Mutating a nanobody against 5-formyltetrahydrofolate cyclo-ligase

The target is 5-formyltetrahydrofolate cyclo-ligase from Candidatus Kinetoplastibacterium.

Target sequence: MTNKKIRSILKIKRLEMSAEERDIDSDSIQKQLFHWIKNITANSLKTENSLQIATFWPMKLEPNIIWLNNKLSELENVNLSLPVTKDSDRYLEFREWDPSVQLIKGKYGILEPYSKSVITKPNIIFVPTLGYSNVGDRIGYGSGYYDRTLAELINQNYKFITIGIAWDQGLITESYKAAQHDIRLNAIVTPSGWINKSYKEYIP

Starting nanobody, numbered sequentially along the chain: QVQLVESGGALVQPGGSLRLSCAASGFLSKARFLRWYRQAPGKEREWVAGMSRRTGNNSYEDSVKGRFTISRDDARNTVYLQMNSLKPEDTAVYYCNVKRNINYWGQGTQVTVSS

A model of the two together, with the target as the first chain:
């Protein structure tokens, strides 16, 4: 089965979710992530460094993490950013976001922060994930922005943690072969729990 | 020790105005965000207004746009929230928040809008 066919099947599965299912499952994802981040920040009791989290603003059929973004912005040592795409760039730029930062509609209909502050070294990156494997392979929407951006950050040789955010029905059970340029995520969080728990080896 | 002290909360009639003040002992110059939150009875605390120091932009929750104005006085180390055209649904405890690399919270001031 081609990646194009897999994406089509996964998009149909998302359309079949009811609004109530999306709300309940989004709440589970958000609570799991919030508790995980709180534990990380609590265990860093003596650090003066802020935890830099690159999050995203959800599209209609993605897990809704708006409550999470707002609650994370209230944590003492957490700073947030959102992705921005540019016409001539093949990469995402992460710009600082907070409830006090206006969101404006970007070129692809994605809300982007009206902010000049670029975050070049995120500690944790939340990755919108259409499909995933048990070992952390990711299928996105096909544009390649996250894959190219993550590859570039890796080439800069510093450590960060990637957390895919996906629905349970995004699990790919067939033999999936990642392309040579695909980036495997450190973990996936779903409404039912965490997948590929190697993220604990990358404490920021 | 850093402390934020809100004041100016009162009982007012619908349509009235209040100005809240937040005394921020000696540290506004390094703040990244200046914010006001509120918590109505039985609800979670919610963001109301904010100011980005770096961009100079002010932002507001939709239900208060055009009625509330956040401002600051750096010489007095004070953040303000001017609240006009108050409605009963604005009744809440209002909290000041200053974000540097760490969040600093005040204790809150009660605003009650009732006829």
């Amino acid at each position: 089965m081609t990646n194009k066919k897999i994406r089509s099947i996964l998009k149909i599965k998302r359309l079949e979710m009811s609004a109530e299912e999306r709300d309940i499952d989004s709440d589970s994802i958000q609570k799991q992530l919030f508790h995980w981040i709180k534990n990380i920040t609590a265990n860093s009791l003596k650090t003066e460094n802020s935890l830099q989290i690159a999050t995203f603003w959800p599209m209609k059929l993605e897990p809704n993490i708006i409550w999470l973004n707002n609650k994370l912005s209230e944590l003492e040592n957490v700073n947030l950013s959102l992705p921005v795409t540019k016409d001539s760039d093949r990469y995402l730029e992460f710009r600082e976001w907070d409830p006090s930062v206006q969101l404006i509609k970007g070129k692809y209909g994605i809300l982007e922060p009206y902010s000049k502050s670029v975050i070049t070294k995120p500690n944790i990156i939340f990755v919108p994930t259409l499909g995933y494997s048990n070992v952390g392979d990711r299928i996105g929407y096909g544009s390649g922005y996250y894959d190219r951006t993550l590859a570039e950050l890796i080439n800069q040789n510093y450590k960060f943690i990637t957390i895919g955010i996906a629905w349970d029905q995004g699990l790919i059970t067939e033999s999936y072969k990642a392309a040579q340029h695909d980036i495997r995520l450190n973990a996936i969080v779903t409404p039912s729990g965490w997948i590929n728990k190697s993220y604990k080896e990358y404490i920021p | 020790q850093v402390q934020l002290v809100e004041s100016g909360g009162a009982l007012v009639q619908p349509g009235g105005s209040l100005r809240l003040s937040c005394a921020a002992s000696g540290f506004l110059s390094k703040a990244r965000f200046l914010r006001w939150y509120r918590q109505a009875p039985g609800k979670e605390r919610e963001w109301v207004a904010g100011m980005s120091r770096r961009t100079g932009n002010n932002s507001y929750e939709d239900s208060v746009k055009g009625r509330f104005t956040i401002s600051r006085d750096d010489a007095r180390n004070t953040v303000y929230l001017q609240m006009n055209s108050l409605k009963p649904e604005d009744t809440a405890v209002y909290y000041c928040n200053v974000k540097r690399n760490i969040n600093y919270w005040g204790q809150g001031t009660q605003v009650t809008v009732s006829s």

All structures here are computer models, and each effect on binding is predicted from them rather than measured.

The first candidate carries S59→N in CDR2, and the modelled interface improves greatly. The serine lies against target S100 and hydrogen-bonds to its backbone. Asparagine still touches S100, but bonds to the backbone of target P99 and also reaches target Q102. Its longer side chain probably fits this loop better. The candidate becomes the baseline, the design on which further mutations are made.

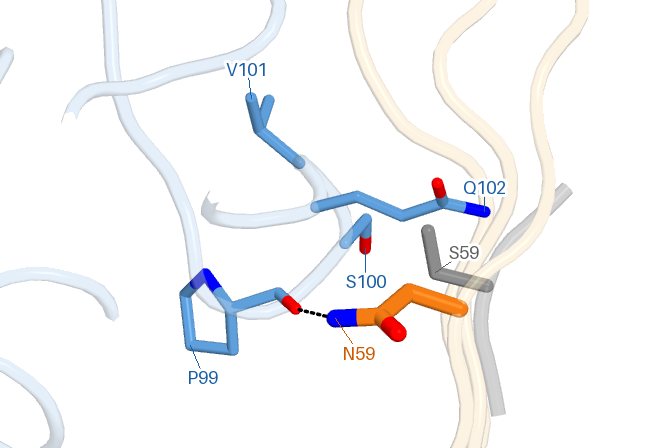
S59→N beside target P99, S100 and Q102, with the old side chain gray, the new one orange and target residues blue. In every panel, a dashed line is a polar contact in that particular model; some don't hold up in repeat predictions, and the text doesn't count them.

Next come R100→L and I102→R in CDR3, a pair predicted to be harmless but no help. Binder position 100 has no lasting contact with the target as either residue. At 102, arginine rests against target E76 as isoleucine does and adds a salt bridge to it. Charge pairs can gain little when they compete with water, which may apply here. The baseline stays.

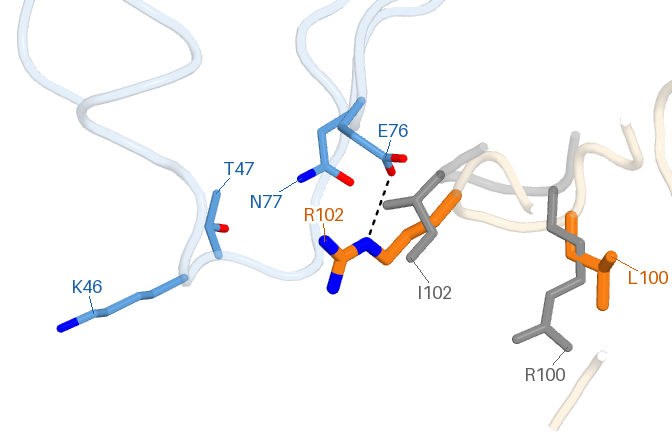
R100→L and I102→R, with target K46, T47, E76 and N77.

With I102→R alone, the candidate ranks level with the baseline and is not kept. This time the arginine leaves target E76 to lie against N77, with no salt bridge, which suggests that it has no strongly preferred placement on this loop.

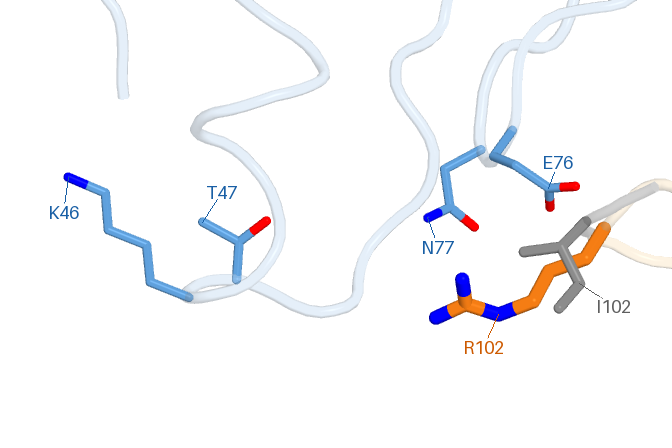
I102→R near target E76 and N77.

Combining N59→V in CDR2 with N103→A in CDR3 gives what is expected to be a weaker binder. Valine still touches target S100 and Q102, but its side chain cannot hydrogen-bond to the P99 backbone, and the backbone of binder N58 loses its bond to target Q102. Alanine gives up the asparagine's bonds to the backbone of target E74 and L75, making a main-chain bond with E76 instead. Either lost amide could account for the result, and both mutations are dropped.

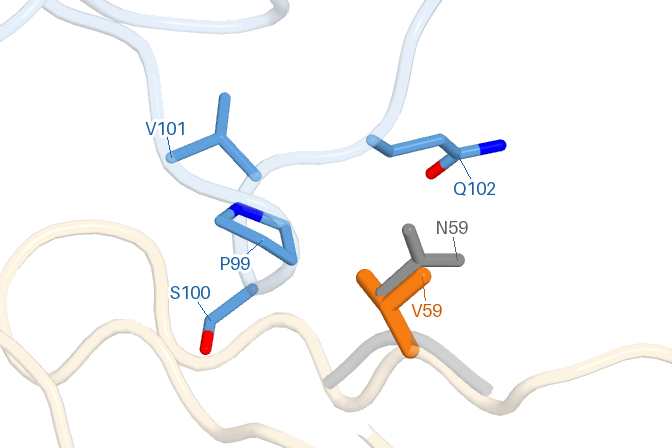
N59→V beside target P99, S100 and Q102.

G50→V, in CDR2, makes the modelled interface deteriorate sharply. The binder's glycine only grazes target S100, and with valine the nanobody cannot be placed reliably on the target. A likely reading is that the target loop passes too close to leave room for a branched side chain. Glycine stays.

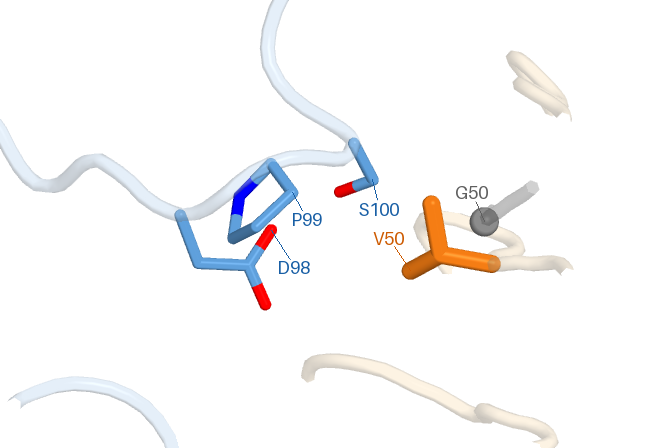
G50→V with target D98, P99 and S100.

At the same position, G50→H is predicted to be very harmful. The light touch on target S100 again gives way to an uncertain binding arrangement. Histidine can form hydrogen bonds where valine cannot, so bulk looks a more likely cause than polarity. The baseline is unchanged.

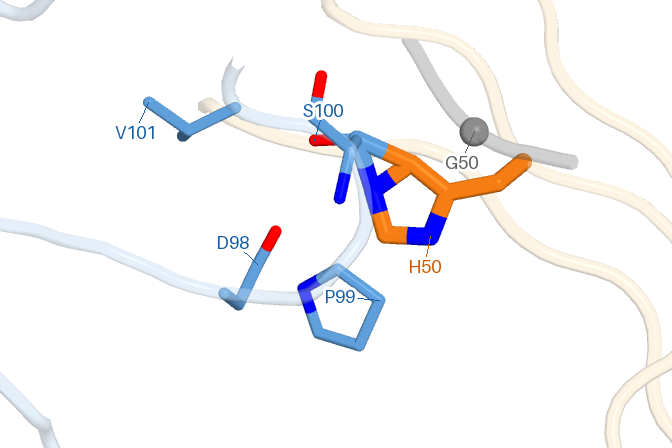
G50→H with target residues D98 to V101.

A candidate with M51→E in CDR2 and N103→K in CDR3 ranks far worse and is set aside. Binder residue 51 hardly meets target S100 before or after. Lysine keeps the bond to the target L75 backbone, swaps that to E74 for one to S73, and adds a main-chain bond with E76 while lying along S73, E74 and E76. Elsewhere, binder R35 settles against target D98, and binder R32 loses its hydrogen bond to target N79. These contacts do not readily explain so large a drop; a new charge at either position may be poorly accommodated.

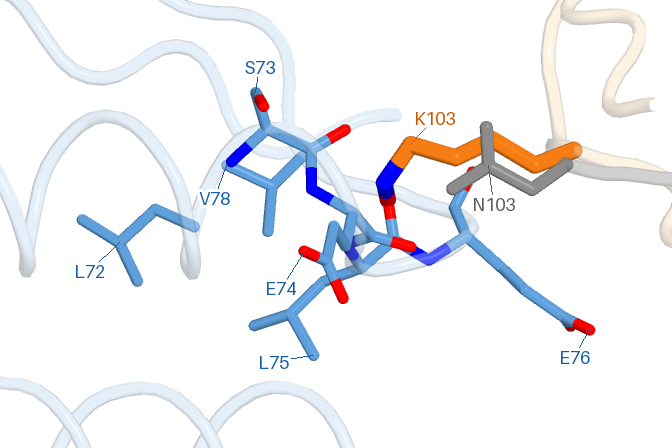
N103→K beside target S73, E74, L75 and E76.

The CDR2 mutation N57→Y is predicted to be harmful. Both side chains lie against target Y114, and binder F33 gains a contact with target S100. Aromatic rings often pair well, and the contacts leave the loss unexplained. N57 is retained.

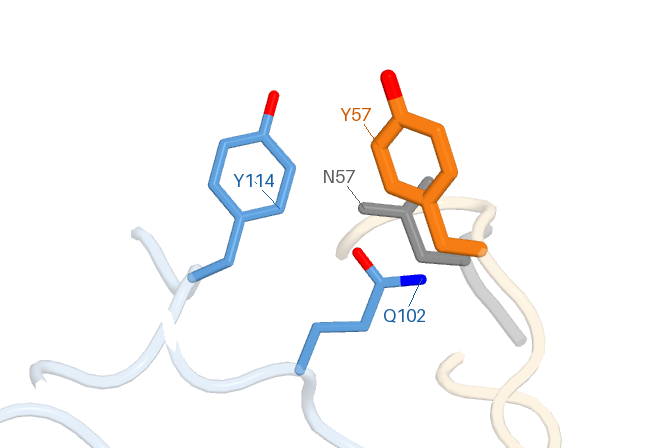
N57→Y with target Q102 and Y114.

When R54→E in CDR2 is combined with I102→R in CDR3, the modelled interface improves. Binder R54 forms a salt bridge with target E96 and a hydrogen bond to S117. Glutamate gives up that bridge and sits near the like charge of E96, but it lies along target S115 and K116, hydrogen-bonding to S115, S117 and the backbone of K116 and S117. Binder R102 adds a salt bridge to the existing contact with target E76. Because I102→R alone makes no difference on this baseline, the gain probably depends on E54, whose carboxylate suits a loop rich in hydroxyl and backbone donors. Both mutations enter the baseline.

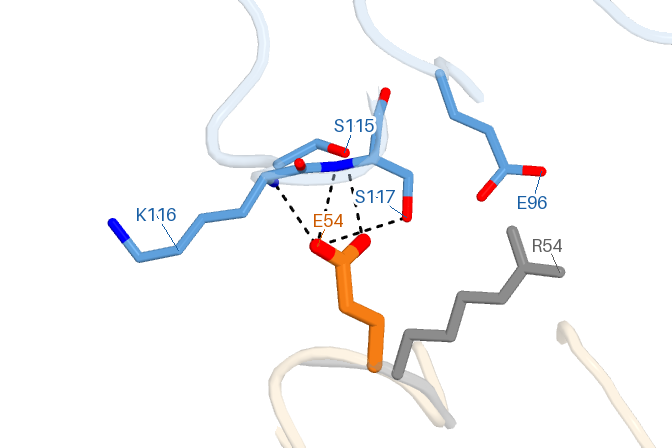
R54→E among target E96, S115, K116 and S117.

The next candidate has R35→S in CDR1 and R102→N in CDR3, and is expected to be a stronger binder. Serine trades the arginine's salt bridge with target D98 and bond to the S73 backbone for a hydrogen bond to target S100. Asparagine leaves target E76 and bonds to target S50. Around them, binder R32 settles against target E96 and binder E44 against target K71, while binder N59 moves its bond from the backbone of target P99 to that of S100. Bonds from binder N58 to target Q102 and from binder K99 to target V78 disappear. Smaller, neutral side chains may let the surfaces seat better, though neither mutation can be credited separately. Both are carried forward.

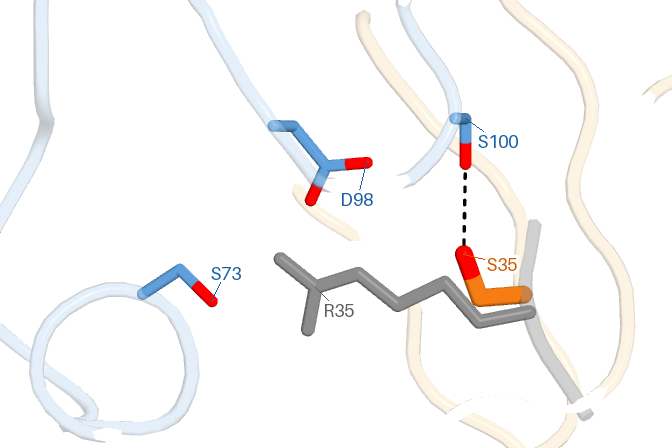
R35→S with target S73, D98 and S100.

On this baseline, G50→Q in CDR2 ranks much worse and is discarded. Glycine just brushes target S100, whereas the glutamine variant yields no trustworthy model of the complex. Even a flexible polar side chain appears too large here.

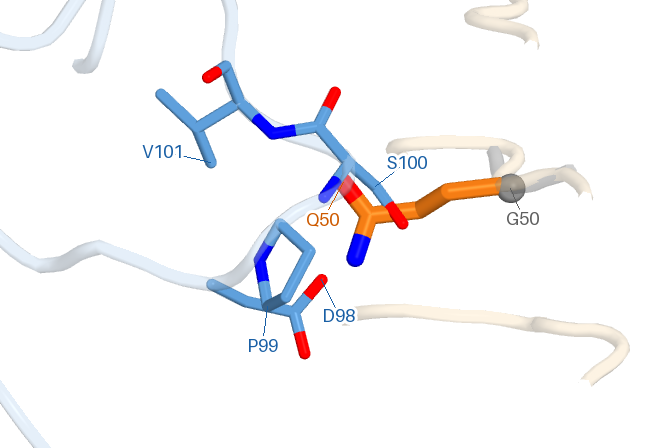
G50→Q laid onto the earlier design's pose, with target D98 to V101.

Mutating the CDR2 neighbours G50→I and M51→L is predicted to do great harm. Both original residues sit at the edge of contact with target S100, and the candidate has no dependable placement. The two effects cannot be separated, but the result fits the other replacements of binder G50. Neither mutation is kept.

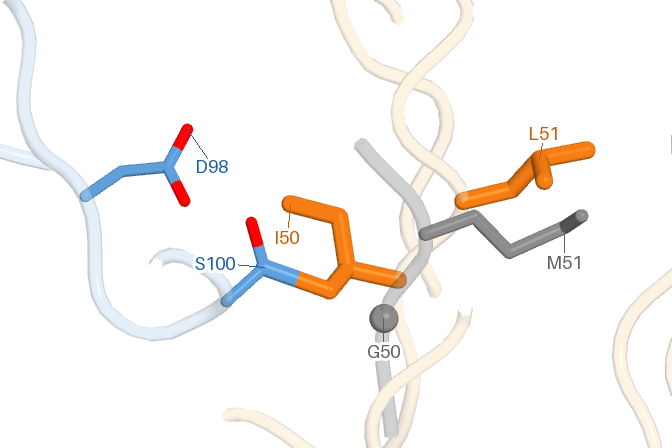
G50→I and M51→L near target D98 and S100.

N103→T in CDR3 leaves the modelled interface about as good as before. Threonine retains the bond to the target L75 backbone, along with the main-chain bond and side-chain contact with E76. The bond to the target V78 backbone goes, as does that between binder N59 and target S100. A small polar residue seems sufficient here, but with nothing gained the baseline keeps asparagine.

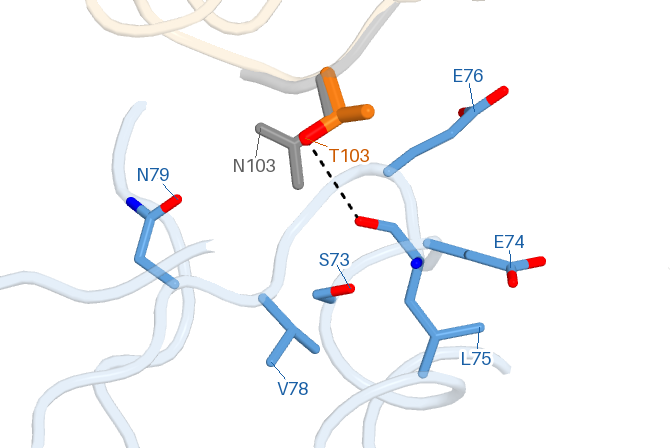
N103→T beside target L75, E76 and V78.

With G50→R in CDR2 and N103→H in CDR3, the nanobody is expected to be a far weaker binder. Its position on the target becomes uncertain, so there is no telling whether histidine could replace the asparagine's bonds to target L75, E76 and V78. Crowding near target S100 from the loss of binder G50 could be enough by itself, leaving the effect of histidine unknown. The baseline holds.

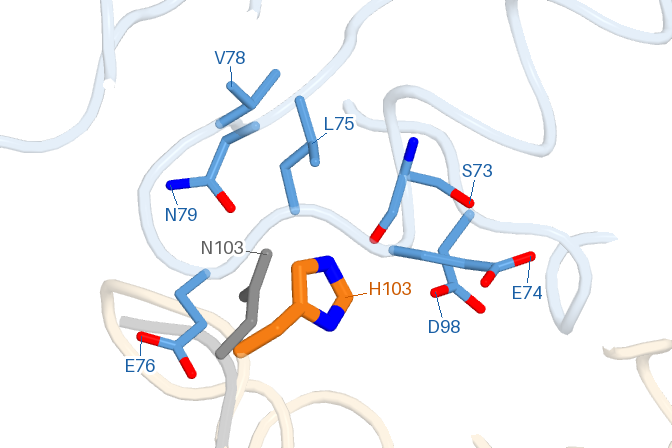
N103→H laid onto the earlier design's pose, with target L75, E76 and V78.

E54→M in CDR2 together with N102→Y in CDR3 ranks about the same as the baseline. Methionine replaces the glutamate's hydrogen bonds along target S115 to S117 with close contact against E96 and S117. Tyrosine leaves target S50, bonds to E76 and lies against E76 and N77. Binder F33 shifts from target E96 to W97, and binder N101 and N103 gain bonds to target E48 and N79, respectively. The new contacts may simply offset the lost ones. The pair is not adopted.

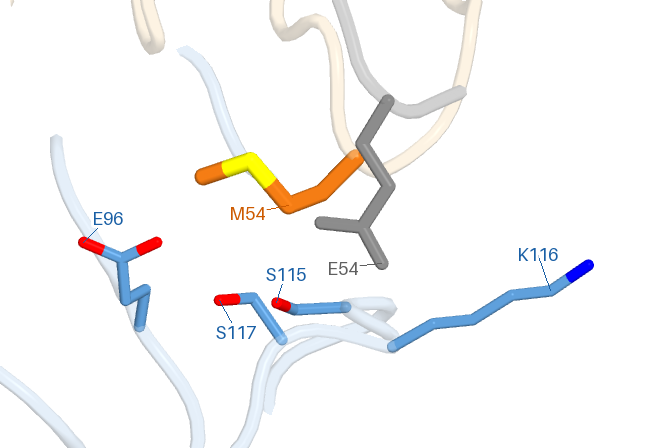
E54→M among target E96, S115, K116 and S117.

After S35→Y in CDR1, the modelled interface deteriorates severely. Serine hydrogen-bonds to target S100, while the tyrosine variant finds no convincing fit. Size alone is an incomplete explanation, since arginine occupies this position in earlier designs; a rigid ring may be unable to bend away as arginine can. S35 stays.

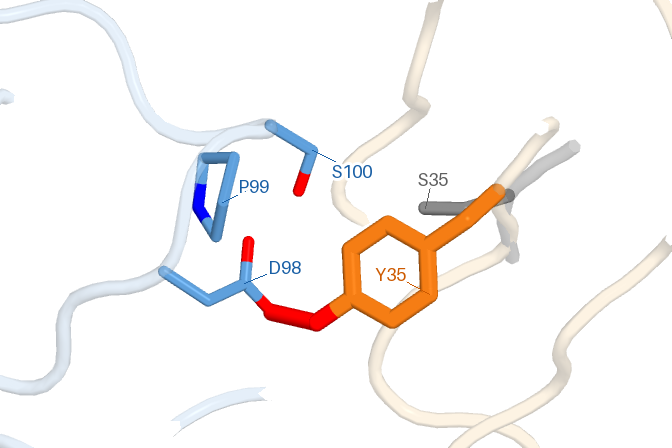
S35→Y with target D98, P99 and S100.

Pairing F33→V in CDR1 with N103→Y in CDR3 is predicted to be highly harmful. In the baseline, the phenylalanine lies across target E96, D98 and V101, and the asparagine holds the target backbone at L75, E76 and V78. The candidate's model is too uncertain to read contacts from. Lost packing at 33, crowding at 103 or both could be responsible, and the pair is rejected.

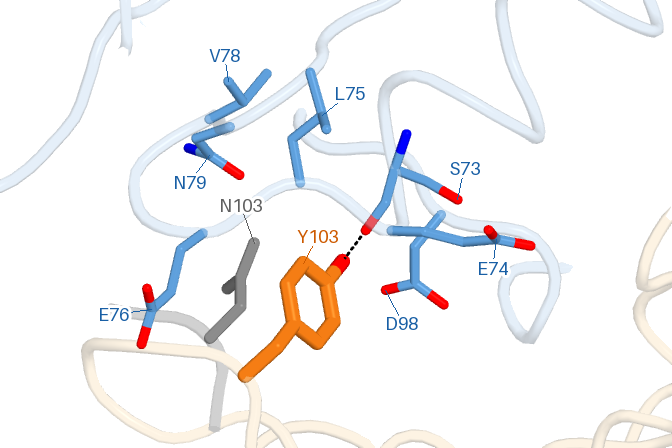
N103→Y near target L75, E76, V78 and N79.

At the same positions, F33→G with N103→T ranks far below the baseline and is not kept. Glycine loses the ring's contacts with target E96, D98 and V101 and only skims S100. Binder S35 and W47 also lose contacts with target S100, and binder K99 loses its salt bridge with target D98. Threonine keeps the contacts with target E76 but not the bonds to L75 and V78. Since N103→T alone is predicted to be harmless, the missing ring is the likely cause, and it may help seat neighbouring residues too.

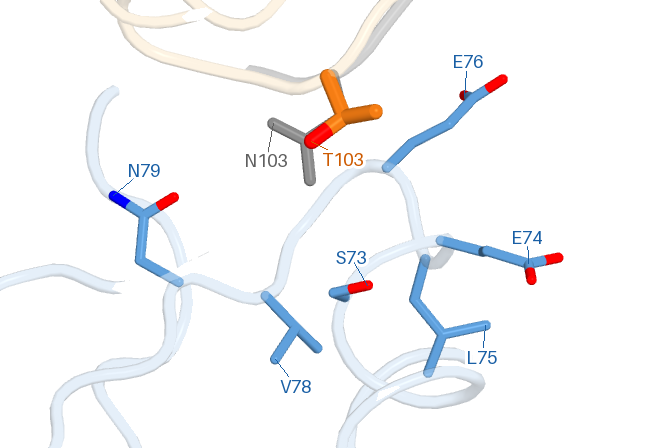
N103→T with target E74, L75, E76 and V78.

The best design overall carries R35→S, R54→E, S59→N and I102→N, the last reached by way of arginine. It ranks far better than the starting nanobody, and its interface is modelled with confidence.

Final sequence: QVQLVESGGALVQPGGSLRLSCAASGFLSKARFLSWYRQAPGKEREWVAGMSRETGNNNYEDSVKGRFTISRDDARNTVYLQMNSLKPEDTAVYYCNVKRNNNYWGQGTQVTVSS

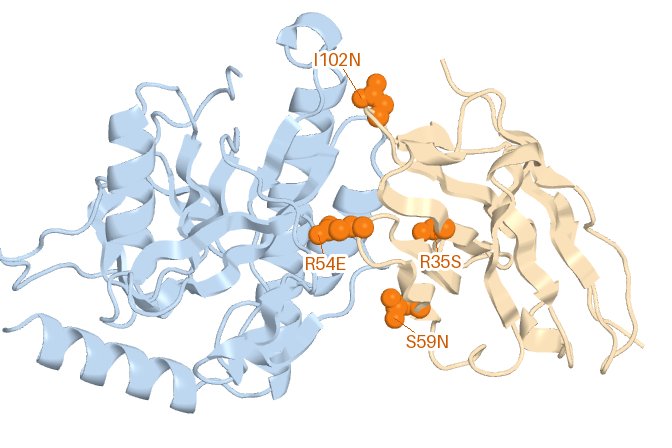
The whole final complex, with the target pale blue, the binder pale orange and side chains that differ from the start as orange spheres.

The predictions favor a binder that meets this target's loops with hydrogen bonds, often to their backbone. Against target E96 to V101, they favor the aromatic packing of binder F33 and W47, an asparagine at 59 and a glycine at 50. Along target S115 to S117, glutamate at binder 54 appears preferable to arginine, although methionine does as well when accompanied by tyrosine at 102. The target backbone from L75 to V78 suits a small polar residue at binder 103, either asparagine or threonine. Binder S35 and N102 are favored as a pair over arginines. The modelled interface also rests on binder Y37 and W105 against target E74, and on salt bridges from binder R32, E44, R45 and K99 to target E96, K71, E74 and D98, respectively, though these positions, like W47, are untested.

The predictions argue most consistently against replacing binder G50, despite how little it touches. They also disfavor removing the ring at 33, placing tyrosine at 35 or 57, and the pairs V59 with A103 and E51 with K103. An added salt bridge is not in itself a predicted gain on this surface, where fit to the loops seems to matter more.